# Designing a minibinder against an IPExxxVDY family protein

The target is an IPExxxVDY family protein from a Flavobacteriales bacterium, possibly a single domain of it. The site spans a strand, a neighboring helix and nearby loops.

Target sequence: MYTLPLKKYKSLQLEADIELDIITIHAQIPPHFMAWCLDDTFSSIFVRQPELFSVSLPKDTESNHVEYYWNDVELSGQMWLIENKGDKGFLYAPKPRPDFWILMKNMEERVELENWIKKIQSISTVQTAYIFPKSKHGKLFWLKALSHL

Starting binder, 78 residues: MSELDSKWRLVKTFEKNGKEYKVLLREEYLENNGDRKVKIVRVVDEDGDYLIEVFKNDKSEEEAVEFTLEIVKEFLDL

In silico complex, binder last:
Amino acid sequence: MYTLPLKKYKSLQLEADIELDIITIHAQIPPHFMAWCLDDTFSSIFVRQPELFSVSLPKDTESNHVEYYWNDVELSGQMWLIENKGDKGFLYAPKPRPDFWILMKNMEERVELENWIKKIQSISTVQTAYIFPKSKHGKLFWLKALSHL
Amino acid sequence: MSELDSKWRLVKTFEKNGKEYKVLLREEYLENNGDRKVKIVRVVDEDGDYLIEVFKNDKSEEEAVEFTLEIVKEFLDL
């Protein structure tokens, strides 16, 4: 079931309305090439951000991660591509270790999300991609940096 | 609803804390890949709730299942 430490968590975004969808990507390519592949596939414009995505990892280690951003103004959707590996560690360290995270805000139809996953899987350099279940977002401690998004 | 019965194949079951979980597998053609198939692995609980879905290219069924179970154990506290 669940353990006693889960009851100690201060809920960050556990109101009834969780707005993010998260895609996890396993692909052994550099972040600029991942962004290019997404742009080619979706006609997106992922722009590398001048400020890195900064998170506090366990044991007071601050790590900085490459971040790309796309604002689809026609659909009012916002998307971030964030590298799992940073200068001081990983957003998610256990194996099998992902390489990239896509965070999506204002994606309203799950059918469209499933179509996104299928298209990402069609990219030849992508080993796999999957939707990270919303019910398990609490296990991603680095999501507390959402105030920076 | 039993959309899982028509195209999904039960590959494995396991138990954790008195709950039963089913590992289901399906092959699907991706729209952009023509005749190429990918393997889709799902893990569902007793109520049919979806826990995770993983797409794997170029892996055997056994490898795709093992990869998915490793993710489920680490991400979903199983």

Every structure and binding outcome here comes from computation, and none has been measured.

In the starting model, the binder's strand 4 lies against the target's T128 and Y130, with binder F55 reaching target I117, K118 and Q121. The binder's helix covers target H26, P94, P96, Y130 and F132. Binder E28 and D77 form salt bridges with target K118 and K139, respectively. Each candidate is built from the best design so far and compared with it.

## Strand 4 and the binder's helix

L51I is predicted to leave binding about the same. Leucine and isoleucine at this strand 4 position both just graze the target's P133, so moving the side chain's branch point has little to affect. The starting design stays.

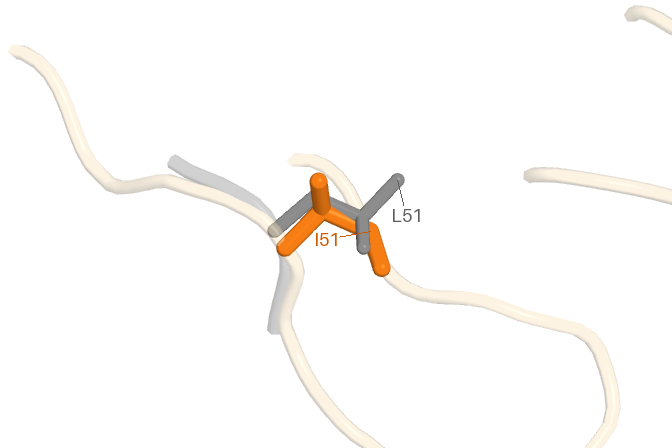
L51I, with no target residue near enough to draw; close-ups show old side chains in gray, new ones in orange and target residues in blue. Here and below, any dashes link polar atoms that lie close in one sampled model; the text counts only contacts that most of the models share.

N17L+E28P+E53N+V54F is predicted to weaken binding, and the model cannot place this candidate confidently. Proline cannot keep E28's salt bridge to the target's K118 and fits poorly in a strand, while phenylalanine may crowd the spot where V54 meets target T128 and Y130. Binder N17 and E53 had little or no contact. No single change can be blamed.

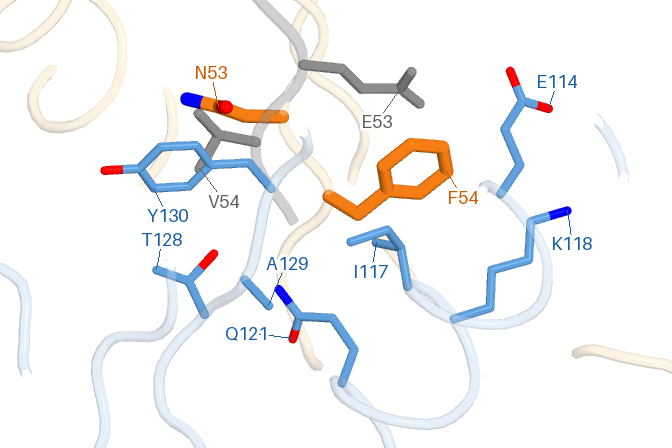
V54F and E53N laid onto the earlier pose, near target K118, T128 and Y130.

Weaker binding is also predicted for L51F+F67M+E70Q+F75N, again without a reliable pose. The binder's helix gives up the F67 ring, which rested on target H26, P96 and T128, and the F75 ring, which rested on target Y130 and F132. Losing that nonpolar surface is a plausible cause, though the changes are not separated.

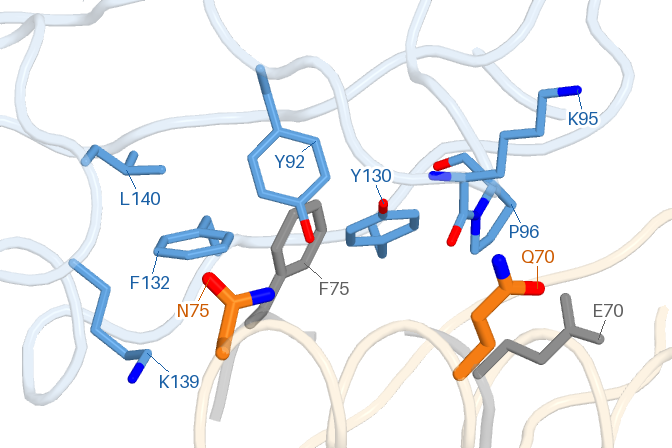
F75N and E70Q laid onto the earlier pose, near target P96, Y130 and F132.

V54I makes no real difference to predicted binding and is not kept. Valine packs against the target's T128 and Y130, and isoleucine against Y130 alone. The strand seems to accept a slightly longer branched hydrophobe without gaining from it.

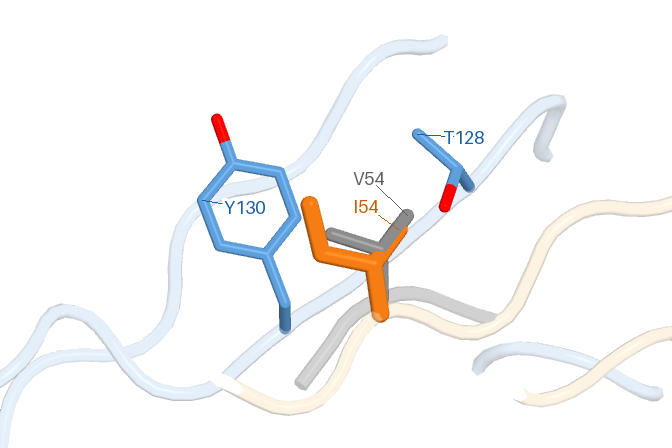
V54I beside target T128 and Y130.

V54W is predicted to weaken binding. The compact contact with target T128 and Y130 gives way to an uncertain pose. Since isoleucine is tolerated, the likely problem is that an indole is too bulky, which would also fit the earlier candidate carrying V54F.

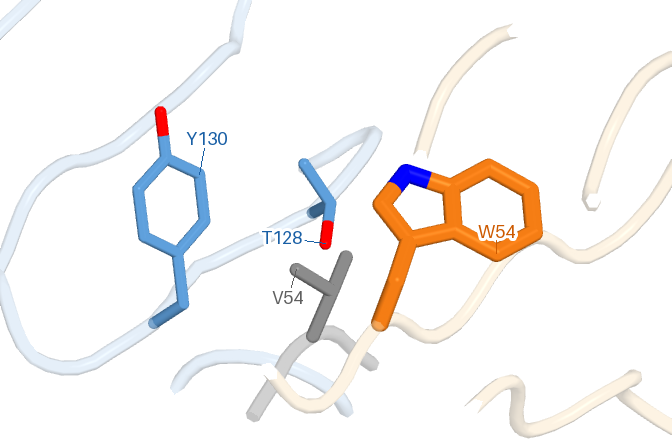
V54W with target T128 and Y130.

With E70R, predicted binding holds level, and the change is not adopted. Both side chains reach from the binder's helix to the target's P96, suggesting that their aliphatic stems matter more than their charge. The pose shifts, trading some packing on target Q121, S122 and Y130 for a contact with H26 and backbone hydrogen bonds at Q127 and T128.

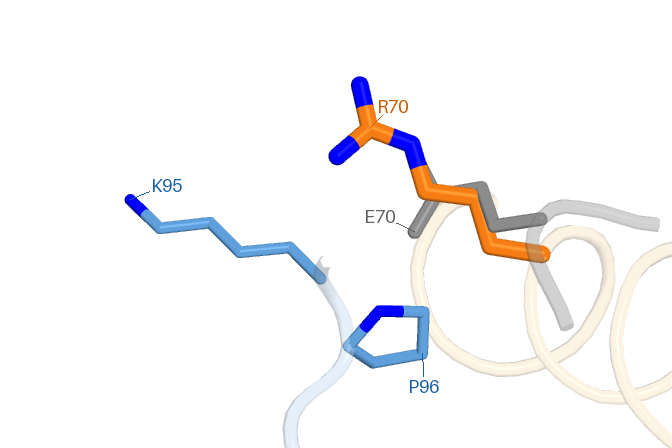
E70R next to target K95 and P96.

E53W is expected to weaken binding. The strand 4 glutamate only skims the target's Y130 and I131, and with tryptophan no dependable pose emerges. The contacts do not explain the loss, though a light touch need not mean there is room for a large ring.

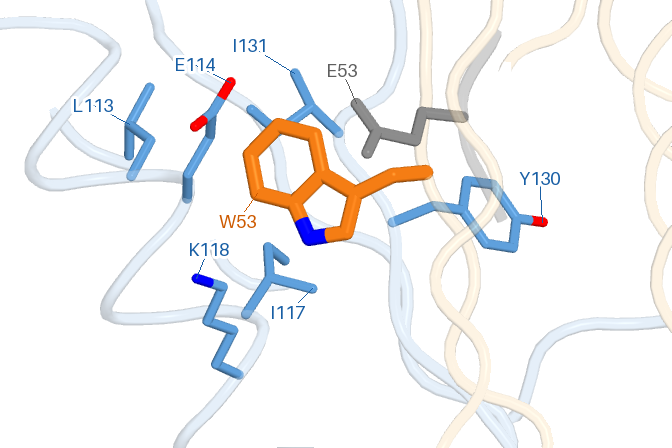
E53W among target E114, I117, Y130 and I131.

For I71F, the prediction is weaker binding. Isoleucine in the binder's helix nestles against the target's P96 and Y130, whereas the phenylalanine candidate has no well-defined placement. A rigid ring probably fits this space poorly, despite being hydrophobic.

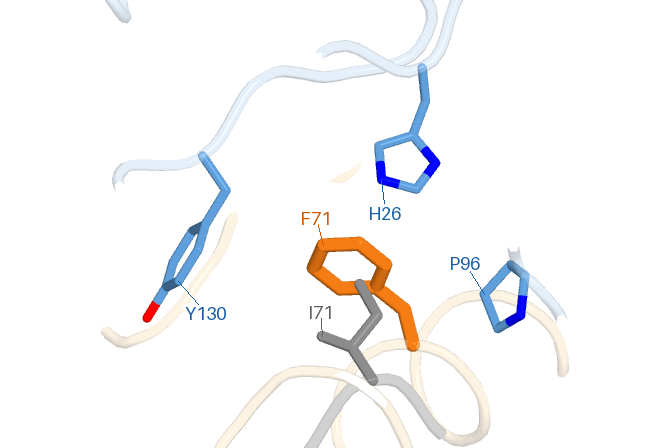
I71F with target H26, P96 and Y130.

## Around the target's helix and adjoining strand

F55W is predicted to strengthen binding greatly, and it becomes the best design so far. Like phenylalanine, tryptophan reaches from strand 4 to the target's I117, K118 and Q121. Its broader ring plausibly covers more of the isoleucine and the nonpolar stems of the other two.

The pose shifts as well. Position 55 exchanges its backbone hydrogen bonds to target Q121 and T128 for a backbone-to-backbone bond with A129, the kind that pairs strands. Binder L30 loosens from target S122 and binder V54 from target T128, apparently at little cost.

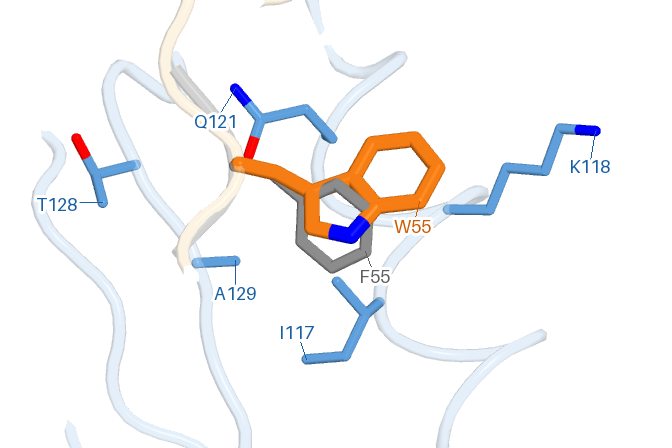
F55W against target I117, K118, Q121, T128 and A129.

L30E, made on this new background, is predicted to weaken binding sharply. The strand 2 leucine only brushes the target's Q121 and S122, but glutamate makes no lasting contact, and the binder docks differently. So light a contact hardly explains the loss; a negative charge here may disfavor the earlier pose.

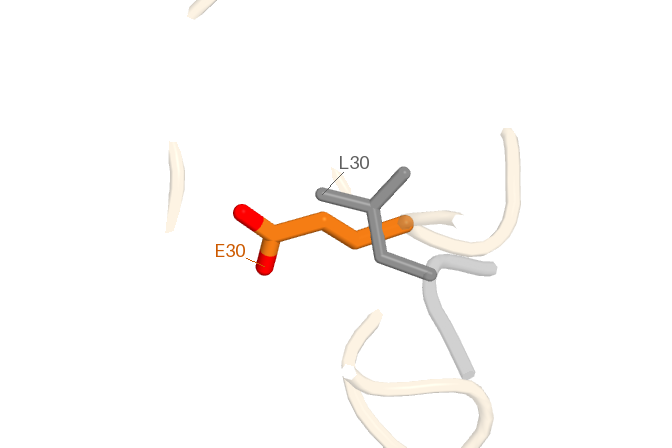
L30E, with the old binder laid onto the new pose and no target residue near enough to draw.

Predicted binding weakens with V54T. Valine packs on the target's Y130, while threonine meets target T128 instead, in a different pose. The two side chains are nearly the same shape, so the likely cause is a hydroxyl replacing a methyl beside the aromatic ring. Position 54 appears to need nonpolar character as well as modest size.

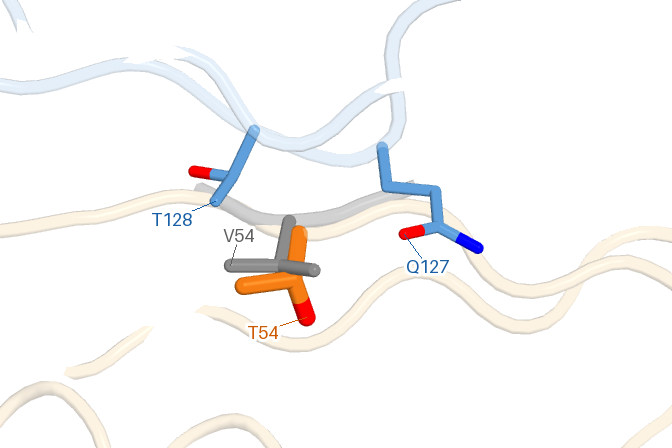
V54T near target Q127 and T128, with the old binder laid onto the new pose.

I52E+E70P+I71F+F75W is predicted to weaken binding severely, and no trustworthy pose is found. It puts a charge where binder I52 packed on target Y130, and a proline inside the binder's helix. It also enlarges F75, which lay against target F132, P133 and K136. I71F was unfavorable alone, but its share of this loss is unknown.

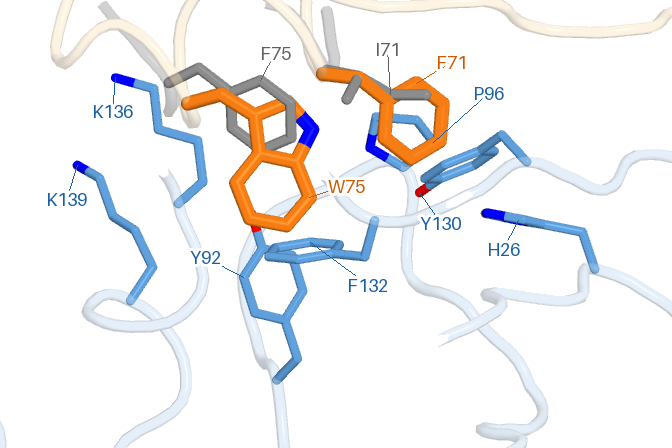
F75W and I71F laid onto the earlier pose, near target P96, Y130, F132 and K136.

K56Q is predicted to strengthen binding and joins F55W in the best design so far. Either side chain on strand 4 makes only glancing contact with the target's Q121, Q127 and T128, so local contacts do not explain the gain. Elsewhere, binder L30 settles onto target K118 and S122 and binder I52 reaches target P133, while binder F75 loses target P133 and K136. Removing the positive charge may let the binder seat a little differently.

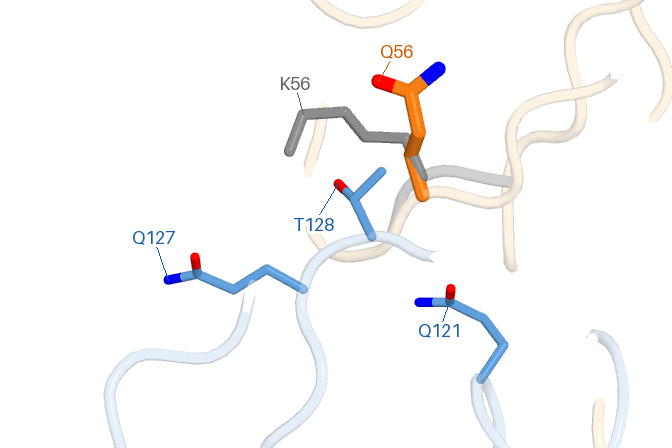
K56Q near target Q121, Q127 and T128.

S2R+W55Y+I71L+E74Q is expected to weaken binding, although most contacts survive. Binder Y55 keeps tryptophan's partners, L71 keeps isoleucine's, and position 2 stays clear of the target. Binder Q74 still hydrogen-bonds to target Y92, but trades packing on Y92 and P94 for a bond to the K95 backbone. A smaller ring at 55 would fit the F55W result, but remains only one suspect.

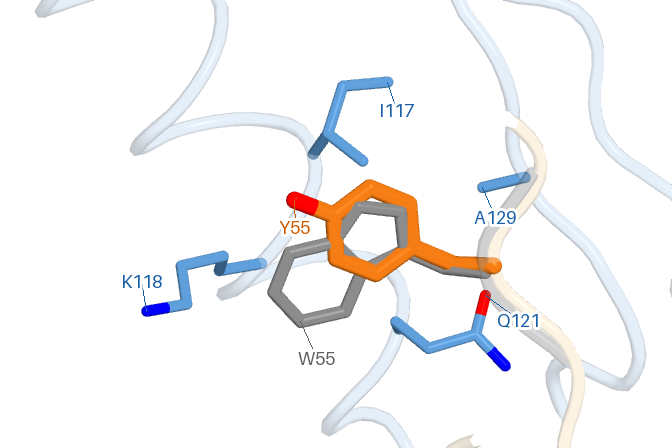
W55Y against target I117, K118, Q121 and A129.

A large loss of binding is predicted for V38I+W55E+K59Q+E70N. Glutamate at 55 loses the packing on the target's helix, and its backbone pairs with target Q127 rather than A129. Binder position 38 leaves target Q121, and 59 loses its faint touch on T128, while N70 still meets target P96. The shifted pose also breaks binder E28's salt bridge. Losing the indole is the likeliest cause, though it is not tested alone.

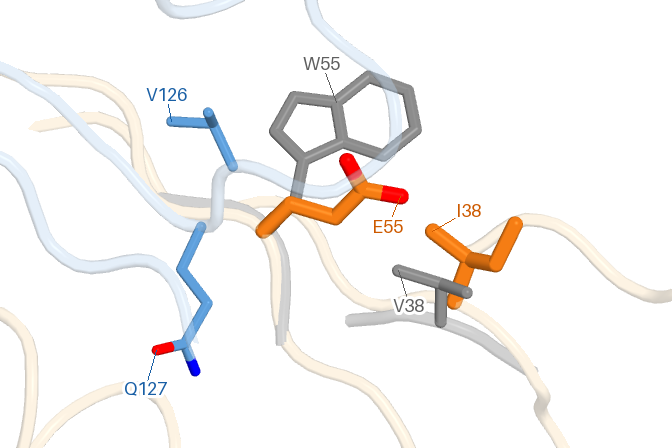
W55E and V38I near target V126 and Q127, with the old binder laid onto the new pose.

## Strands 2 to 4 and the loops

L30Q leaves predicted binding essentially unchanged and is not carried forward. Leucine now packs on the target's K118, Q121 and S122, while glutamine retains only S122. Set beside L30E, this suggests that position 30 tolerates polarity but not negative charge, although the two were tried on slightly different backgrounds.

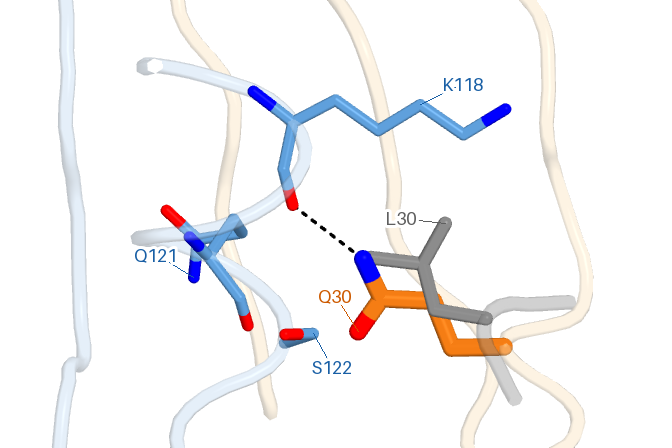
L30Q beside target K118, Q121 and S122.

E31K+N32G+R42K+N57S is predicted to strengthen binding, and all four changes enter the best design so far. On strand 4, asparagine packed on the target's Q121 and hydrogen-bonded to the V126 backbone. Serine instead hydrogen-bonds to Q121, keeping the backbone pairing with target Q127. In the binder's loop, a faint contact with target S122 passes from position 32 to 31, while position 42 stays out of contact.

Farther away, binder F75 regains target P133 and K136, as binder I52 loses P133 and binder E74 loses target Y92. A short polar serine may suit the spot beside Q121, and glycine may ease the loop, but the credit belongs to the set.

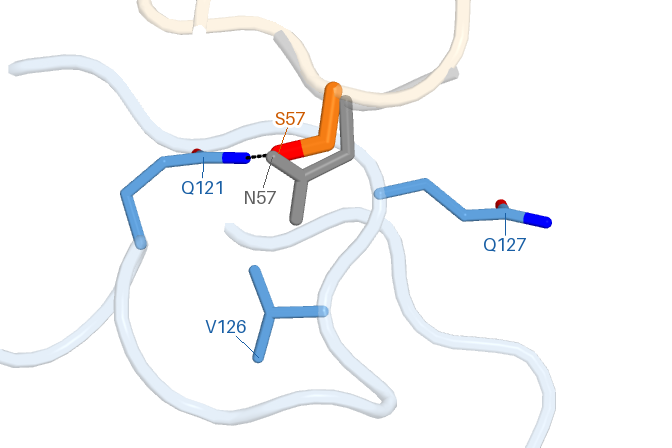
N57S with target Q121, V126 and Q127.

K7E+R36K+I52V+V54S is predicted to weaken binding. On strand 3, lysine keeps arginine's hydrogen bonds to the backbone of target Q121, I123 and V126, but packs on S122 instead of S124. Binder V52 still rests on target Y130, S54 hardly reaches it, and position 7 makes no contact. A new salt bridge from binder E74 to target K139 does not make up the loss. Serine at 54 is a reasonable suspect, given V54T.

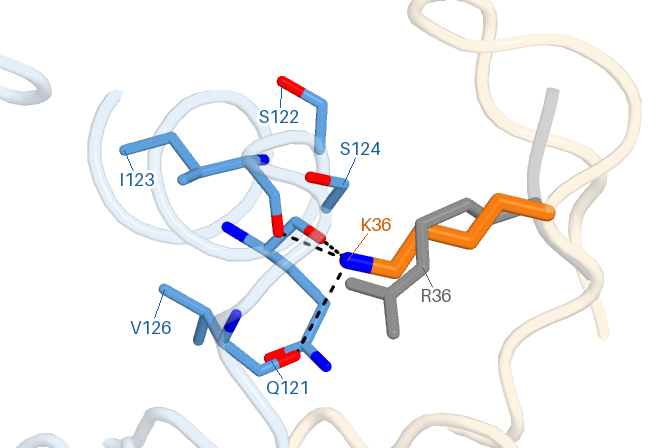
R36K beside target Q121, S122, I123, S124 and V126.

I52V alone has little effect on predicted binding and is not kept. Valine preserves the packing on the target's Y130, although binder E53 comes close to the like-charged target E114. The previous candidate's loss therefore probably involves its other changes.

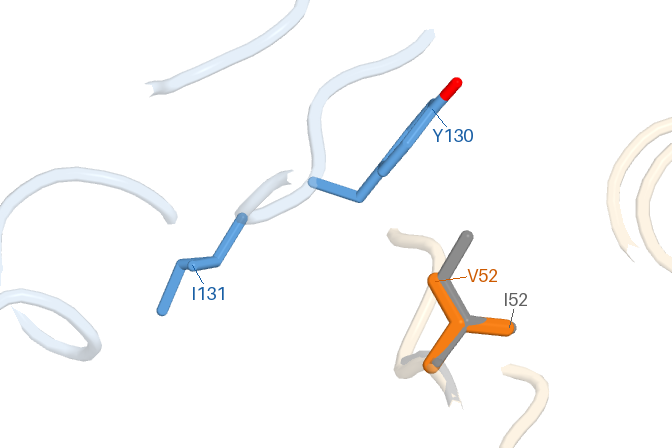
I52V next to target Y130 and I131.

## The interface as a whole

The best design overall carries E31K+N32G+R42K+F55W+K56Q+N57S. It is predicted to bind far more strongly than the start, with a confidently modelled interface.

Final sequence: MSELDSKWRLVKTFEKNGKEYKVLLREEYLKGNGDRKVKIVKVVDEDGDYLIEVWQSDKSEEEAVEFTLEIVKEFLDL

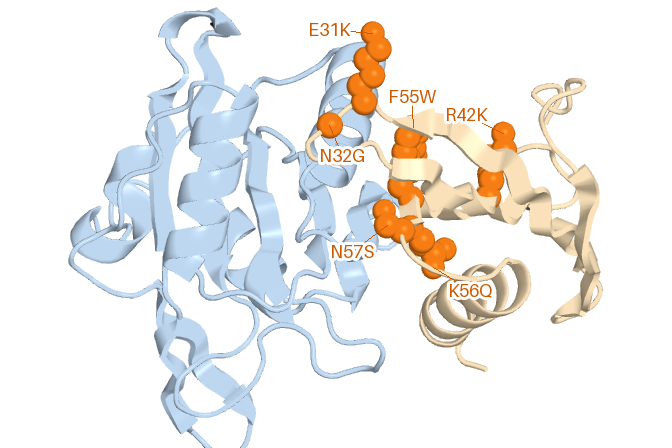
The final complex, with the target in pale blue, the binder in pale orange and side chains that differ from the start as orange spheres.

The predictions favor a large aromatic at binder position 55, with tryptophan the best of those tried, covering target I117, K118 and Q121. Strand 4 pairs with the target's backbone at Q127 and A129. Glutamine is favored over lysine at 56, while serine at 57 is supported only as part of a set.

Around the target's Y130, the models favor compact hydrophobes on the binder: valine or isoleucine at 52 and 54, and isoleucine at 71. Binder F67 and F75 extend this surface over target H26, P96 and F132, and position 70 accepts a long side chain of either charge. Binder E28 and D77 pair with target lysines, and binder R36 bonds to backbone at the end of the target's helix, though none of these was changed alone.

The predictions argue against tryptophan at binder positions 53 and 54, phenylalanine at 71, a polar side chain at 54 and glutamate at 30. Of the positions where a larger ring was tried alone, only 55 rewards it.